# An antibody Fv against an Actinoplanes anti-sigma factor antagonist

The starting design was an antibody Fv, set against a helix and the neighbouring strands and loops of an anti-sigma factor antagonist from Actinoplanes. Every structure and outcome here reflects a computer model's reading of the interface, and none was measured in a laboratory.

Target: MEVVQDRVGDEGYAADSTRITVHAMGGASVVRIIGDLDLAVADRLRTTLEPAIARCPWVIVDLGRAGAVDSVGLGVLVAARQAARRKDGDVLLAATPPFVTSVLRAARLDAVFTTFDTVPRAITFALARG

Starting design: VH: EVQLVQSGAEVKKPGASVKVSCKASGYTSTYVLIYWVRQAPGQGLEWIGEIETTEGRKNFNEKFKSRATLTVDTSTSTAYLELSSLRSEDTAVYYCARDLLEHYWGQGTLVTVSS VL: DIQMTQSPSSLSASVGDRVTITCKASQNKYSELAWFQQKPGKAPKGLIYSATKLQSGVPSRFSGSGSGTDFTLTISSLQPEDFATYYCQQIYSTPYTFGQGTKVEIK

The predicted pose of the binder on its target:
């Protein structure tokens, strides 16, 4: 069980907290990340993605409001993709900002993930193949 | 069944603007794209741009980006294309279309630009 | 911009013929392509989405195949109502360009 109150005062850093939302739909899940994708959120992201993949192996990660992305955050996405691929699905990236695209390229992951300009494009891709 | 009903034909003078509406019915997802295509007389299809309904993200053909405005009113399920600074070469039938898996098209709106 | 080249630009065929129309993309990252039919004075009608998936209400004589940069629309047995212009559209990279069209005419 995660203890939320370990953080410095709620009002002081609430705006800096990464928010993760999930919208489950038939044949896919949309996971939206608002904020940084780093060590601080890695466990929360993992525990979000694992149940989504268990329910349906097509997961779309909306990165349109993502902040900084580091190797730990990328590692979570890679592990999730591997899990989805074992179930004949995939983890798709949508609305990827140019700076995230640069991070993916630097990490040699730009050919690993299928990316889309918008969430509906990713949904169509997933549902057509599911 | 998805149906897209567009506003009626328009006659405009050069330099004016036109706003074409596209009312959608019969679809069941909030994650759709409405895109716009035009067809000049005797010509092929030219993609203008698109808008998705959740975050309002837009993509444009650069040819139109400075003159085209795309909006969606989710309360009425109506999308709009506004094209400004009209020229005679903008005379065309303007179509809206919906894209999530299947593609459904409106009936088209003839926009005639003449003096 | 991705260019979509359809072949042929036009063809003449008889009722019952097998008709094949090809569409080649100048580049491709994934196989997201749609096929449309347009009759004179009418709006385009969706036939195939995601390269191979038949839209609801489209007769099974229509099929799509291909991946990468090379895509094919096939009509297995041409019917009188199939004389029309056919377009492909790539949905890989903006602007989402259409092919120039293939006019299928009665012989």
């Amino acid at each position: 069980m995660e203890v939320v109150q370990d953080r410095v005062g709620d009002e002081g850093y609430a705006a800096d907290s990464t928010r993760i939302t999930v919208h489950a739909m038939g044949g896919a899940s949309v996971v939206r990340i608002i904020g940084d994708l780093d060590l601080a959120v890695a466990d929360r992201l993992r525990t979000t993605l694992e149940p989504a993949i268990a329910r349906c192996p097509w997961v779309i990660v909306d990165l349109g409001r993502a902040g900084a992305v580091d190797s730990v955050g990328l590692g979570v996405l890679v592990a999730a993709r591997q899990a989805a691929r074992r179930k004949d699905g995939d983890v798709l990236l949508a609305a990827t900002p140019p700076f995230v695209t640069s991070v993916l390229r630097a990490a040699r992951l730009d050919a690993v993930f299928t990316t889309f300009d918008t969430v509906p494009r990713a949904i169509t891709f997933a549902l057509a193949r599911g | 069944e998805v149906q897209l009903v567009q506003s009626g034909a328009e006659v405009k003078k050069p330099g004016a603007s036109v706003k074409v509406s596209c009312k959608a019915s019969g679809y069941t997802s909030t994650y759709v794209l409405i895109y716009w295509v035009r067809q000049a007389p005797g010509q092929g299809l030219e993609w203008i741009g698109e808008i998705e309904t959740t975050e309002g993200r837009k993509n444009f053909n650069e040819k139109f980006k400075s003159r085209a405005t795309l909006t969606v009113d989710t309360s009425t399920s109506t999308a709009y294309l506004e094209l400004s600074s009209l020229r005679s070469e903008d005379t065309a039938v303007y179509y809206c279309a919906r894209d999530l898996l299947e593609h459904y098209w409106g009936q088209g709106t003839l926009v005639t630009v003449s003096s | 911009d991705i260019q979509m080249t359809q072949s042929p630009s036009s063809l003449s065929a008889s009722v019952g013929d097998r008709v094949t129309i090809t569409c080649k993309a100048s580049q491709n990252k994934y196989s997201e392509l749609a096929w449309f039919q347009q009759k004179p004075g009418k709006a385009p009608k969706g036939l195939i989405y995601s390269a191979t998936k038949l839209q609801s209400g489209v007769p099974s004589r229509f099929s799509g195949s291909g991946s990468g940069t090379d895509f094919t629309l096939t009509i297995s047995s041409l019917q009188p109502e199939d004389f029309a212009t056919y377009y492909c559209q790539q949905i890989y990279s903006t602007p989402y360009t259409f092919g120039q069209g293939t006019k299928v005419e009665i012989k």

Binder residues carry H: for the heavy chain or L: for the light chain, and target residues have no prefix. Numbering runs sequentially along each chain and follows no antibody scheme.

The target helix ran from Val119 to Arg129. Its Arg121 formed salt bridges with H:Glu50 and H:Asp99, while L:Tyr96 hydrogen-bonded to nearby Asp117. H:Tyr31 lay between the helix and the strands, and CDR-H3 followed the helix toward Leu127. On one flank, CDR-H2 paired charges with Arg32, Asp62 and Arg65; on the other, CDR-L1 met Phe125 and Arg129.

Each mutant was compared with the reference, the best design up to that point.

## The loops along the helix

The first mutant, L:S31Y, was predicted to be harmless, with no real gain. Serine had only grazed Arg129, whereas tyrosine lay against Thr114 and Phe125 and made a backbone hydrogen bond with Arg129. But L:Tyr30 lost Thr114, so the new ring may partly have taken over its neighbour's job. The starting design remained the reference.

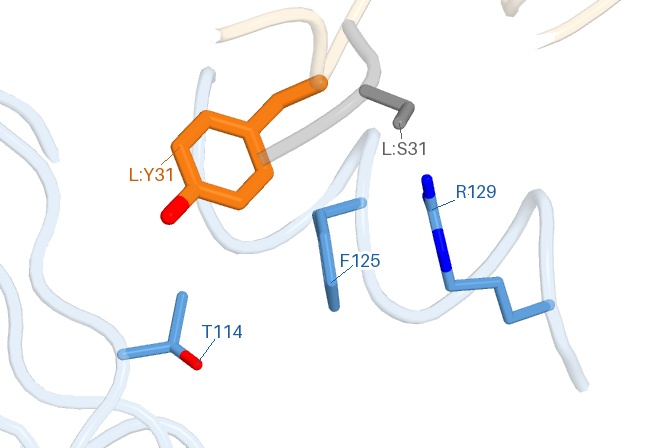
L:S31Y near Thr114, Phe125 and Arg129, with the old side chain gray, the new one orange and the target's residues blue. Dashes in these pictures mark polar contacts in a single prediction; a bond that most other predictions lack is treated as absent in the text.

Together, H:V32I and H:L33E were predicted to weaken binding, and both were dropped. H:32 skimmed Pro120 with either side chain. H:Leu33 had rested on Pro120 and Arg121; glutamate kept the proline and hydrogen-bonded to Thr118, but left Arg121. H:Glu50 also lost its salt bridge to that arginine. Another acid may have disturbed this already acidic cluster, though the two swaps were not separated.

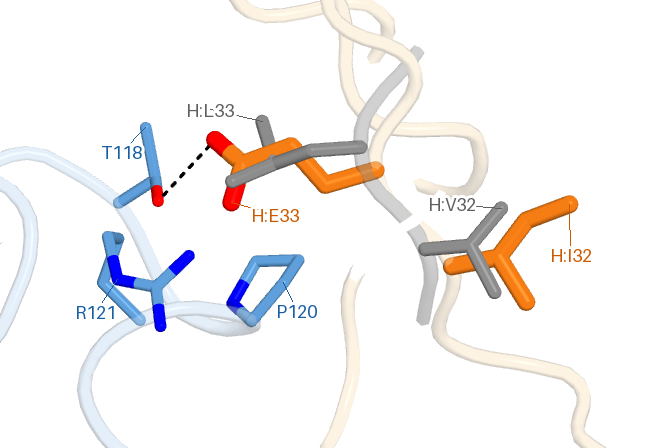
H:L33E and H:V32I with Thr118, Pro120 and Arg121.

For L:Y30Q, the predicted effect was neutral. Tyrosine had leaned on Thr114 and Phe125, and glutamine hardly reached them. That aromatic contact apparently contributed little in this design, and the reference stood.

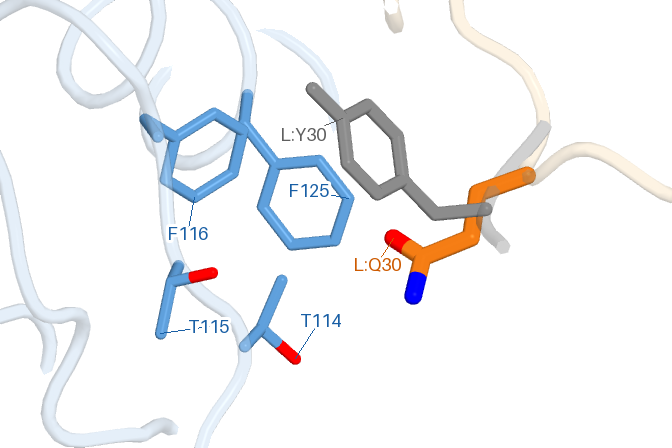
L:Y30Q beside Thr114, Thr115, Phe116 and Phe125.

L:S50W, in CDR-L2, was predicted to be harmful. Where serine had brushed the end of the helix, tryptophan pressed against Thr124, Phe125, Ala128 and Arg129. Meanwhile, the hydrogen bonds from H:Leu101 to Thr124 and from L:Lys53 to Ala128 disappeared, as did the salt bridge between L:Glu32 and Arg129. The bulky ring probably pushed its neighbours out of position, so serine stayed.

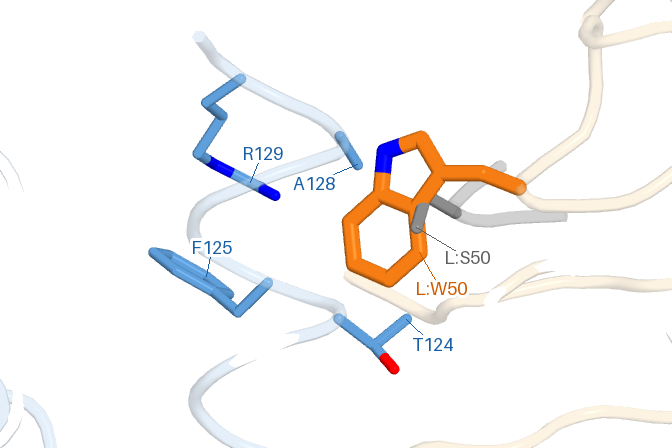
L:S50W with Thr124, Phe125, Ala128 and Arg129.

## The heavy chain and the surroundings of Arg121

The pair H:Y31F and H:D99E was predicted to strengthen binding greatly. Phenylalanine gave up tyrosine's hydrogen bond to His23 but still nestled against His23, Val30, Val119 and Ile123, a largely nonpolar patch. Glutamate kept the salt bridge to Arg121 with a side chain one carbon longer. Nearby, L:Tyr96 gained a hydrogen bond to Arg121 and H:Leu100 reached Pro120, although H:Leu101 left Ala128.

A less polar ring may have suited the patch, or a longer acid may have let the arginine settle better. Neither swap was tested alone, so they shared the credit, and this mutant became the reference.

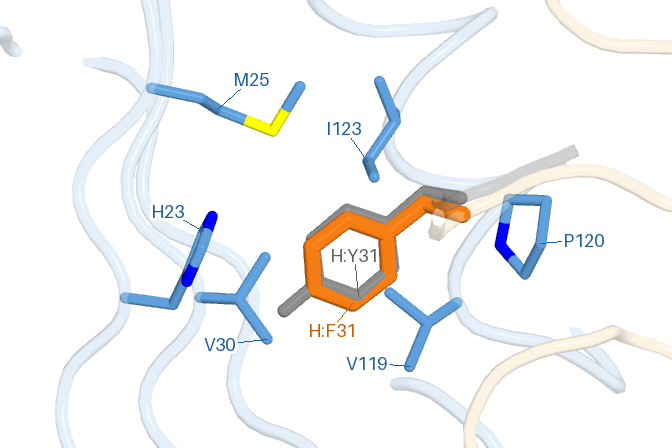
H:Y31F among His23, Met25, Val30, Val119, Pro120 and Ile123.

Combining H:R57K with H:L101K had a strongly negative predicted effect. H:Arg57 had formed a salt bridge with Asp62 and touched Ala95, while H:Leu101 had covered Thr124 and Leu127. The mutant could not be placed reliably on the target, leaving no new contacts to interpret. Lysine lacks arginine's broad hydrogen-bonding group and brings a charge that leucine does not, so either swap could have been responsible. Neither was kept.

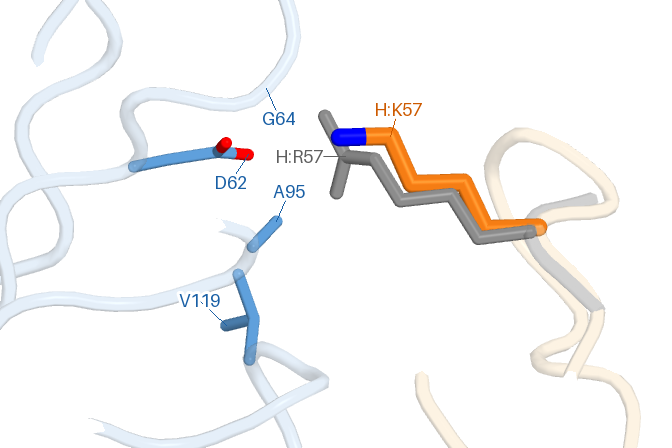
H:R57K, laid onto the earlier design's pose, with Asp62, Gly64, Ala95 and Val119.

Predicted binding was about unchanged by L:I91G. Isoleucine had lain alongside Arg121, and glycine gave up most of that contact. With other residues still surrounding the arginine, this one seemed dispensable, but the reference kept its isoleucine.

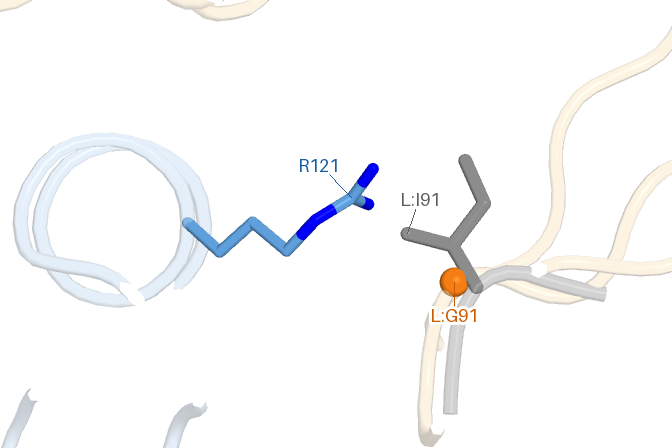
L:I91G next to Arg121.

H:L33F was predicted to be very harmful and was discarded. In the reference, leucine fitted against Thr118, Pro120 and Arg121; with phenylalanine, no trustworthy bound arrangement emerged. A rigid ring was perhaps too large for the space. Taken with the earlier glutamate mutant, this suggested a preference for a modest, nonpolar side chain.

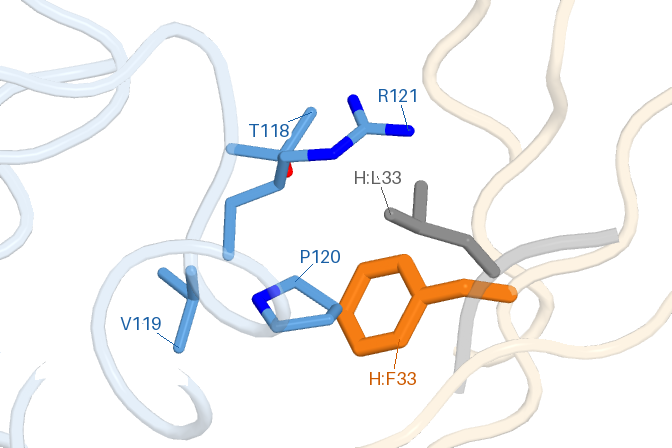
H:L33F, laid onto the earlier design's pose, with Thr118, Val119, Pro120 and Arg121.

## The light chain facing Asp117 and Arg121

A mutant carrying L:K29Q and L:Y96F was predicted to weaken binding. Glutamine lost lysine's faint contact with Asp110. Phenylalanine stayed against Arg121 but, lacking a hydroxyl, could not hydrogen-bond to it or to Asp117. L:Glu32 also let go of Phe125 and Arg129, and L:Tyr30 of Thr114. The missing hydroxyl was a plausible cause, though not an isolated one, and the reference held.

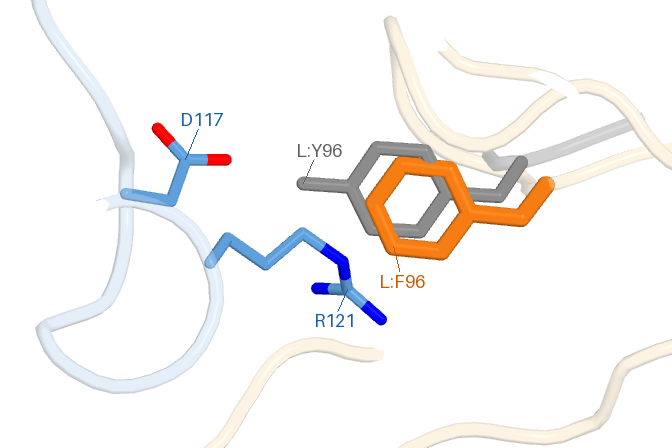
L:Y96F with Asp117 and Arg121.

The swap L:E32M was predicted to be helpful. Glutamate had touched Phe125 and formed a salt bridge with Arg129; methionine instead settled against Phe116 and Arg121. L:Tyr30 picked up Phe125, and H:Glu52 gained a hydrogen bond to the Val119 backbone, despite also approaching the negatively charged Asp62.

Salt bridges near solvent often contribute little, because water competes for both charges. Flexible, nonpolar packing seemed to be worth more here, and this mutant took over as the reference.

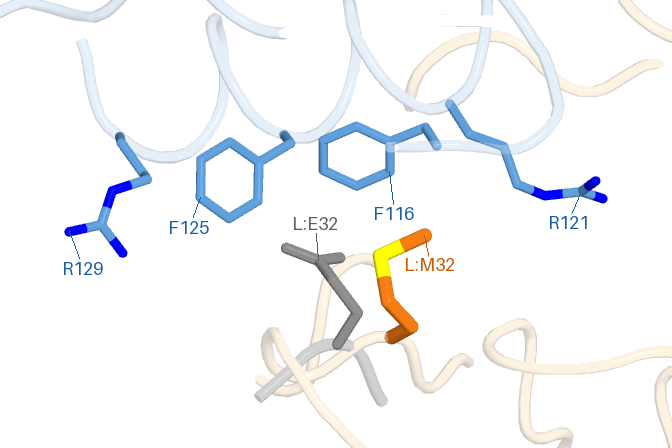
L:E32M among Phe116, Arg121, Phe125 and Arg129.

With L:Y96R, the predicted effect was positive. Tyrosine had hydrogen-bonded to Asp117 and Arg121. Arginine formed a salt bridge with Asp117 and still lay against Arg121, although that brought two positive charges together. H:Glu50 now sat near the similarly charged Asp117, and H:Glu52 gained contact with Thr118. The surrounding acids may have made the paired arginines tolerable. The swap was carried into the new reference.

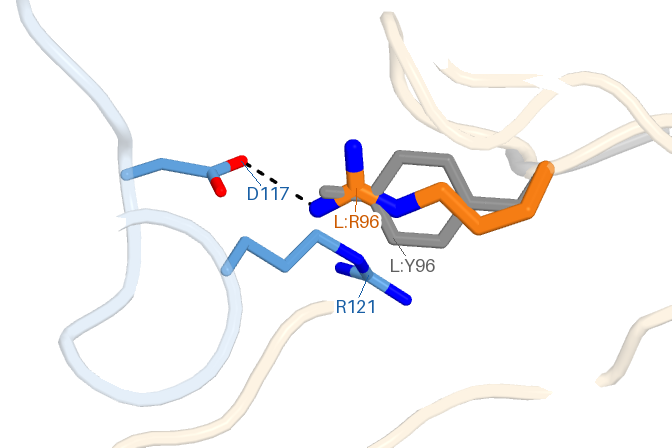
L:Y96R with Asp117 and Arg121.

## CDR-H3 and the flanking loops

H:E52D and H:L101F, made together, were predicted to be harmful. Glutamate had reached Thr118, Pro120 and the Val119 backbone, but the shorter aspartate made no lasting contact. Phenylalanine preserved leucine's contacts with Thr124 and Leu127, while L:Lys53 lost its hydrogen bond to Ala128. Lost reach at H:52 was the most visible change, though the ring may have contributed. Both swaps were set aside.

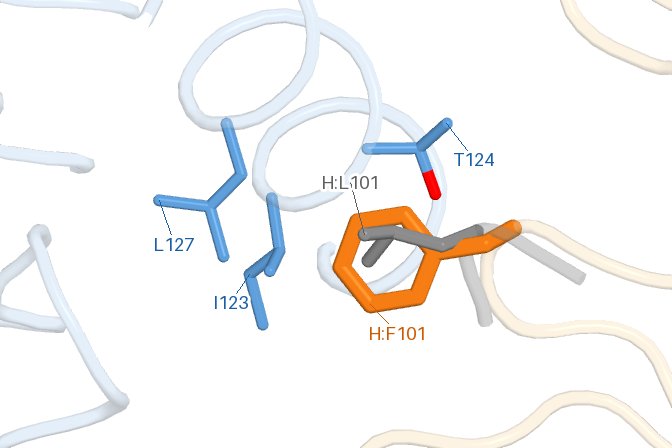
H:L101F beside Ile123, Thr124 and Leu127.

Predicted binding weakened when H:L101N was paired with L:Y30G. Asparagine kept the backbone hydrogen bond to Thr124 and added another, but lost leucine's contact with Leu127. Glycine abandoned the surface that tyrosine had covered on Thr114, Phe116 and Phe125. The extra hydrogen bond apparently could not repay the lost packing. Glutamine had been tolerated at L:30 in an earlier design, but that did not settle which swap mattered here. The reference was retained.

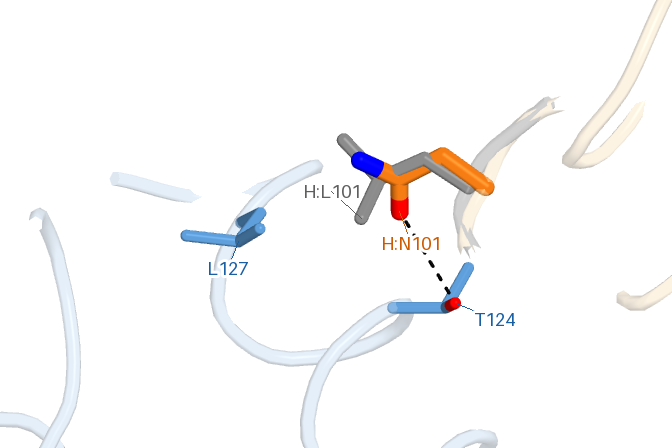
H:L101N with Thr124 and Leu127.

## CDR-H1 and the charged partners

H:Y27W was predicted to be harmless but brought no benefit. Neither ring made sustained contact with the target, so the larger one had little to offer and was not adopted.

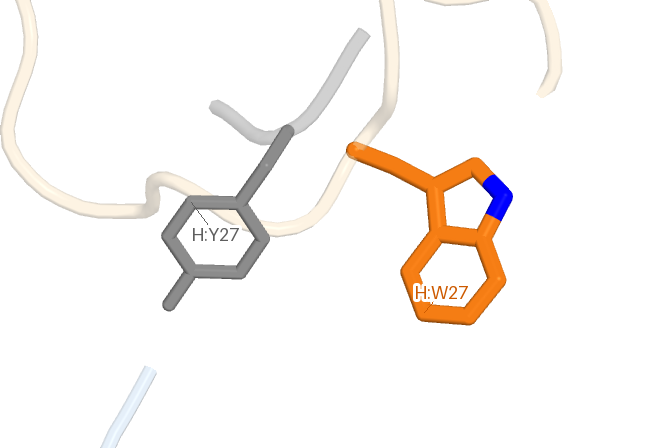
H:Y27W, with the old binder laid onto the new pose and no target residue close enough to be drawn.

The predicted effect of H:T30S was also neutral. Threonine had just grazed Glu2, whereas serine hydrogen-bonded to Asp6. Such a peripheral bond may simply replace one with water, and threonine stayed.

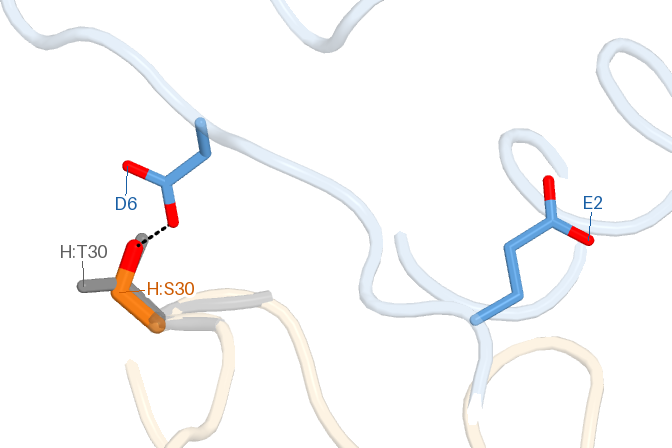
H:T30S near Glu2 and Asp6.

H:R57E with L:R96G was predicted to weaken binding severely. The charge reversal at H:57 traded Asp62 and Ala95 for a salt bridge with Arg65, while glycine at L:96 lost both Asp117 and Arg121. H:Glu52 also slipped from Thr118 and Val119. New backbone hydrogen bonds, from L:Ile91 to Arg121 and from L:Thr94 to Asp117, did not compensate. Both target aspartates had lost their arginine partners, a likely reason for the drop, though the shares were unknown. The reference stood.

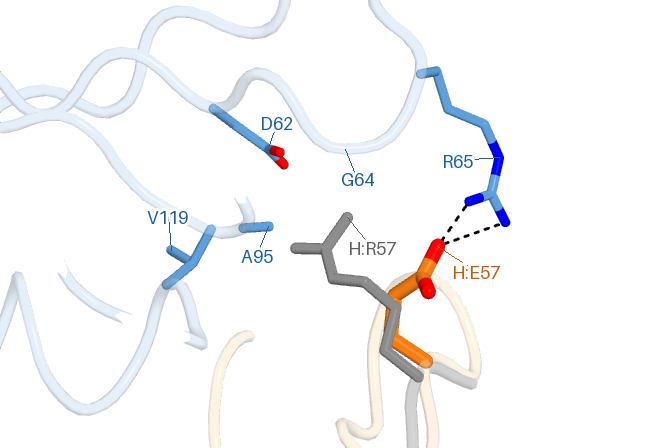
H:R57E with Asp62, Gly64, Arg65, Ala95 and Val119.

H:V32H left predicted binding much as it was. Like valine, histidine only skimmed Pro120. H:Glu52 lost its hydrogen bond to Val119 without an evident penalty, suggesting that this bond alone was not essential. The swap was not kept.

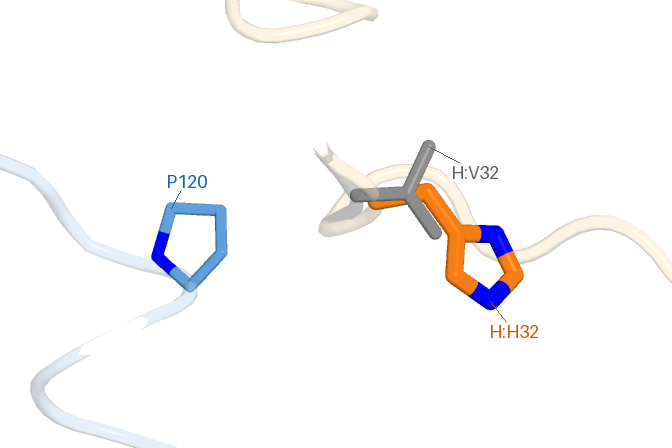
H:V32H near Pro120.

## What the target wanted

The best design carried H:Y31F, H:D99E, L:E32M and L:Y96R. It was predicted to bind far better than the starting design, with a confidently modelled interface.

Final design: VH: EVQLVQSGAEVKKPGASVKVSCKASGYTSTFVLIYWVRQAPGQGLEWIGEIETTEGRKNFNEKFKSRATLTVDTSTSTAYLELSSLRSEDTAVYYCARELLEHYWGQGTLVTVSS VL: DIQMTQSPSSLSASVGDRVTITCKASQNKYSMLAWFQQKPGKAPKGLIYSATKLQSGVPSRFSGSGSGTDFTLTISSLQPEDFATYYCQQIYSTPRTFGQGTKVEIK

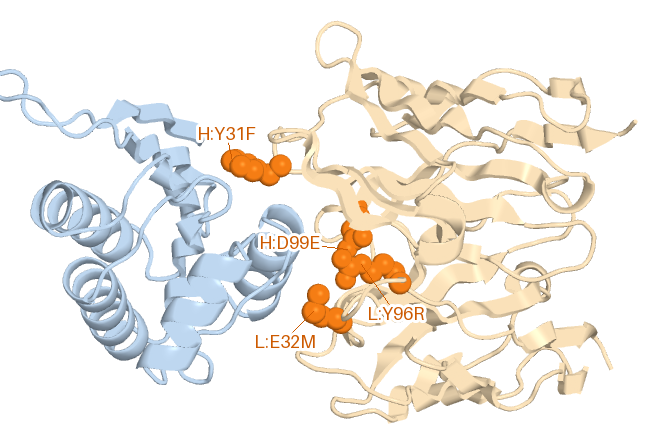
The whole final complex, with the target pale blue, the binder pale orange and the side chains that differ from the start as orange spheres.

The predictions favored surrounding Arg121 with both charge and packing: glutamates at H:50 and H:99, leucine at H:33 and methionine at L:32. Arginine at L:96 suited Asp117. On the helix, the best design kept H:Leu100 and H:Leu101, with H:Phe31 filling the nonpolar patch beside the strands; that phenylalanine was only ever assessed together with H:Glu99.

In CDR-H2, the predictions favored keeping arginine at H:57 opposite Asp62 and the longer acid at H:52, though this evidence, like that for H:Leu101, came from paired swaps. H:Glu55 bridged Arg32 and Arg65 but was never varied.

The predictions argued against bulky rings at H:33 and L:50 and, less directly, against an acid at H:33 or a side chain at L:96 unable to bond to Asp117. The single swaps at H:27, H:30, H:32, L:30, L:31 and L:91 changed little. Overall, they favored matched charges and snug packing around Asp117 and Arg121 over added contacts at the rim.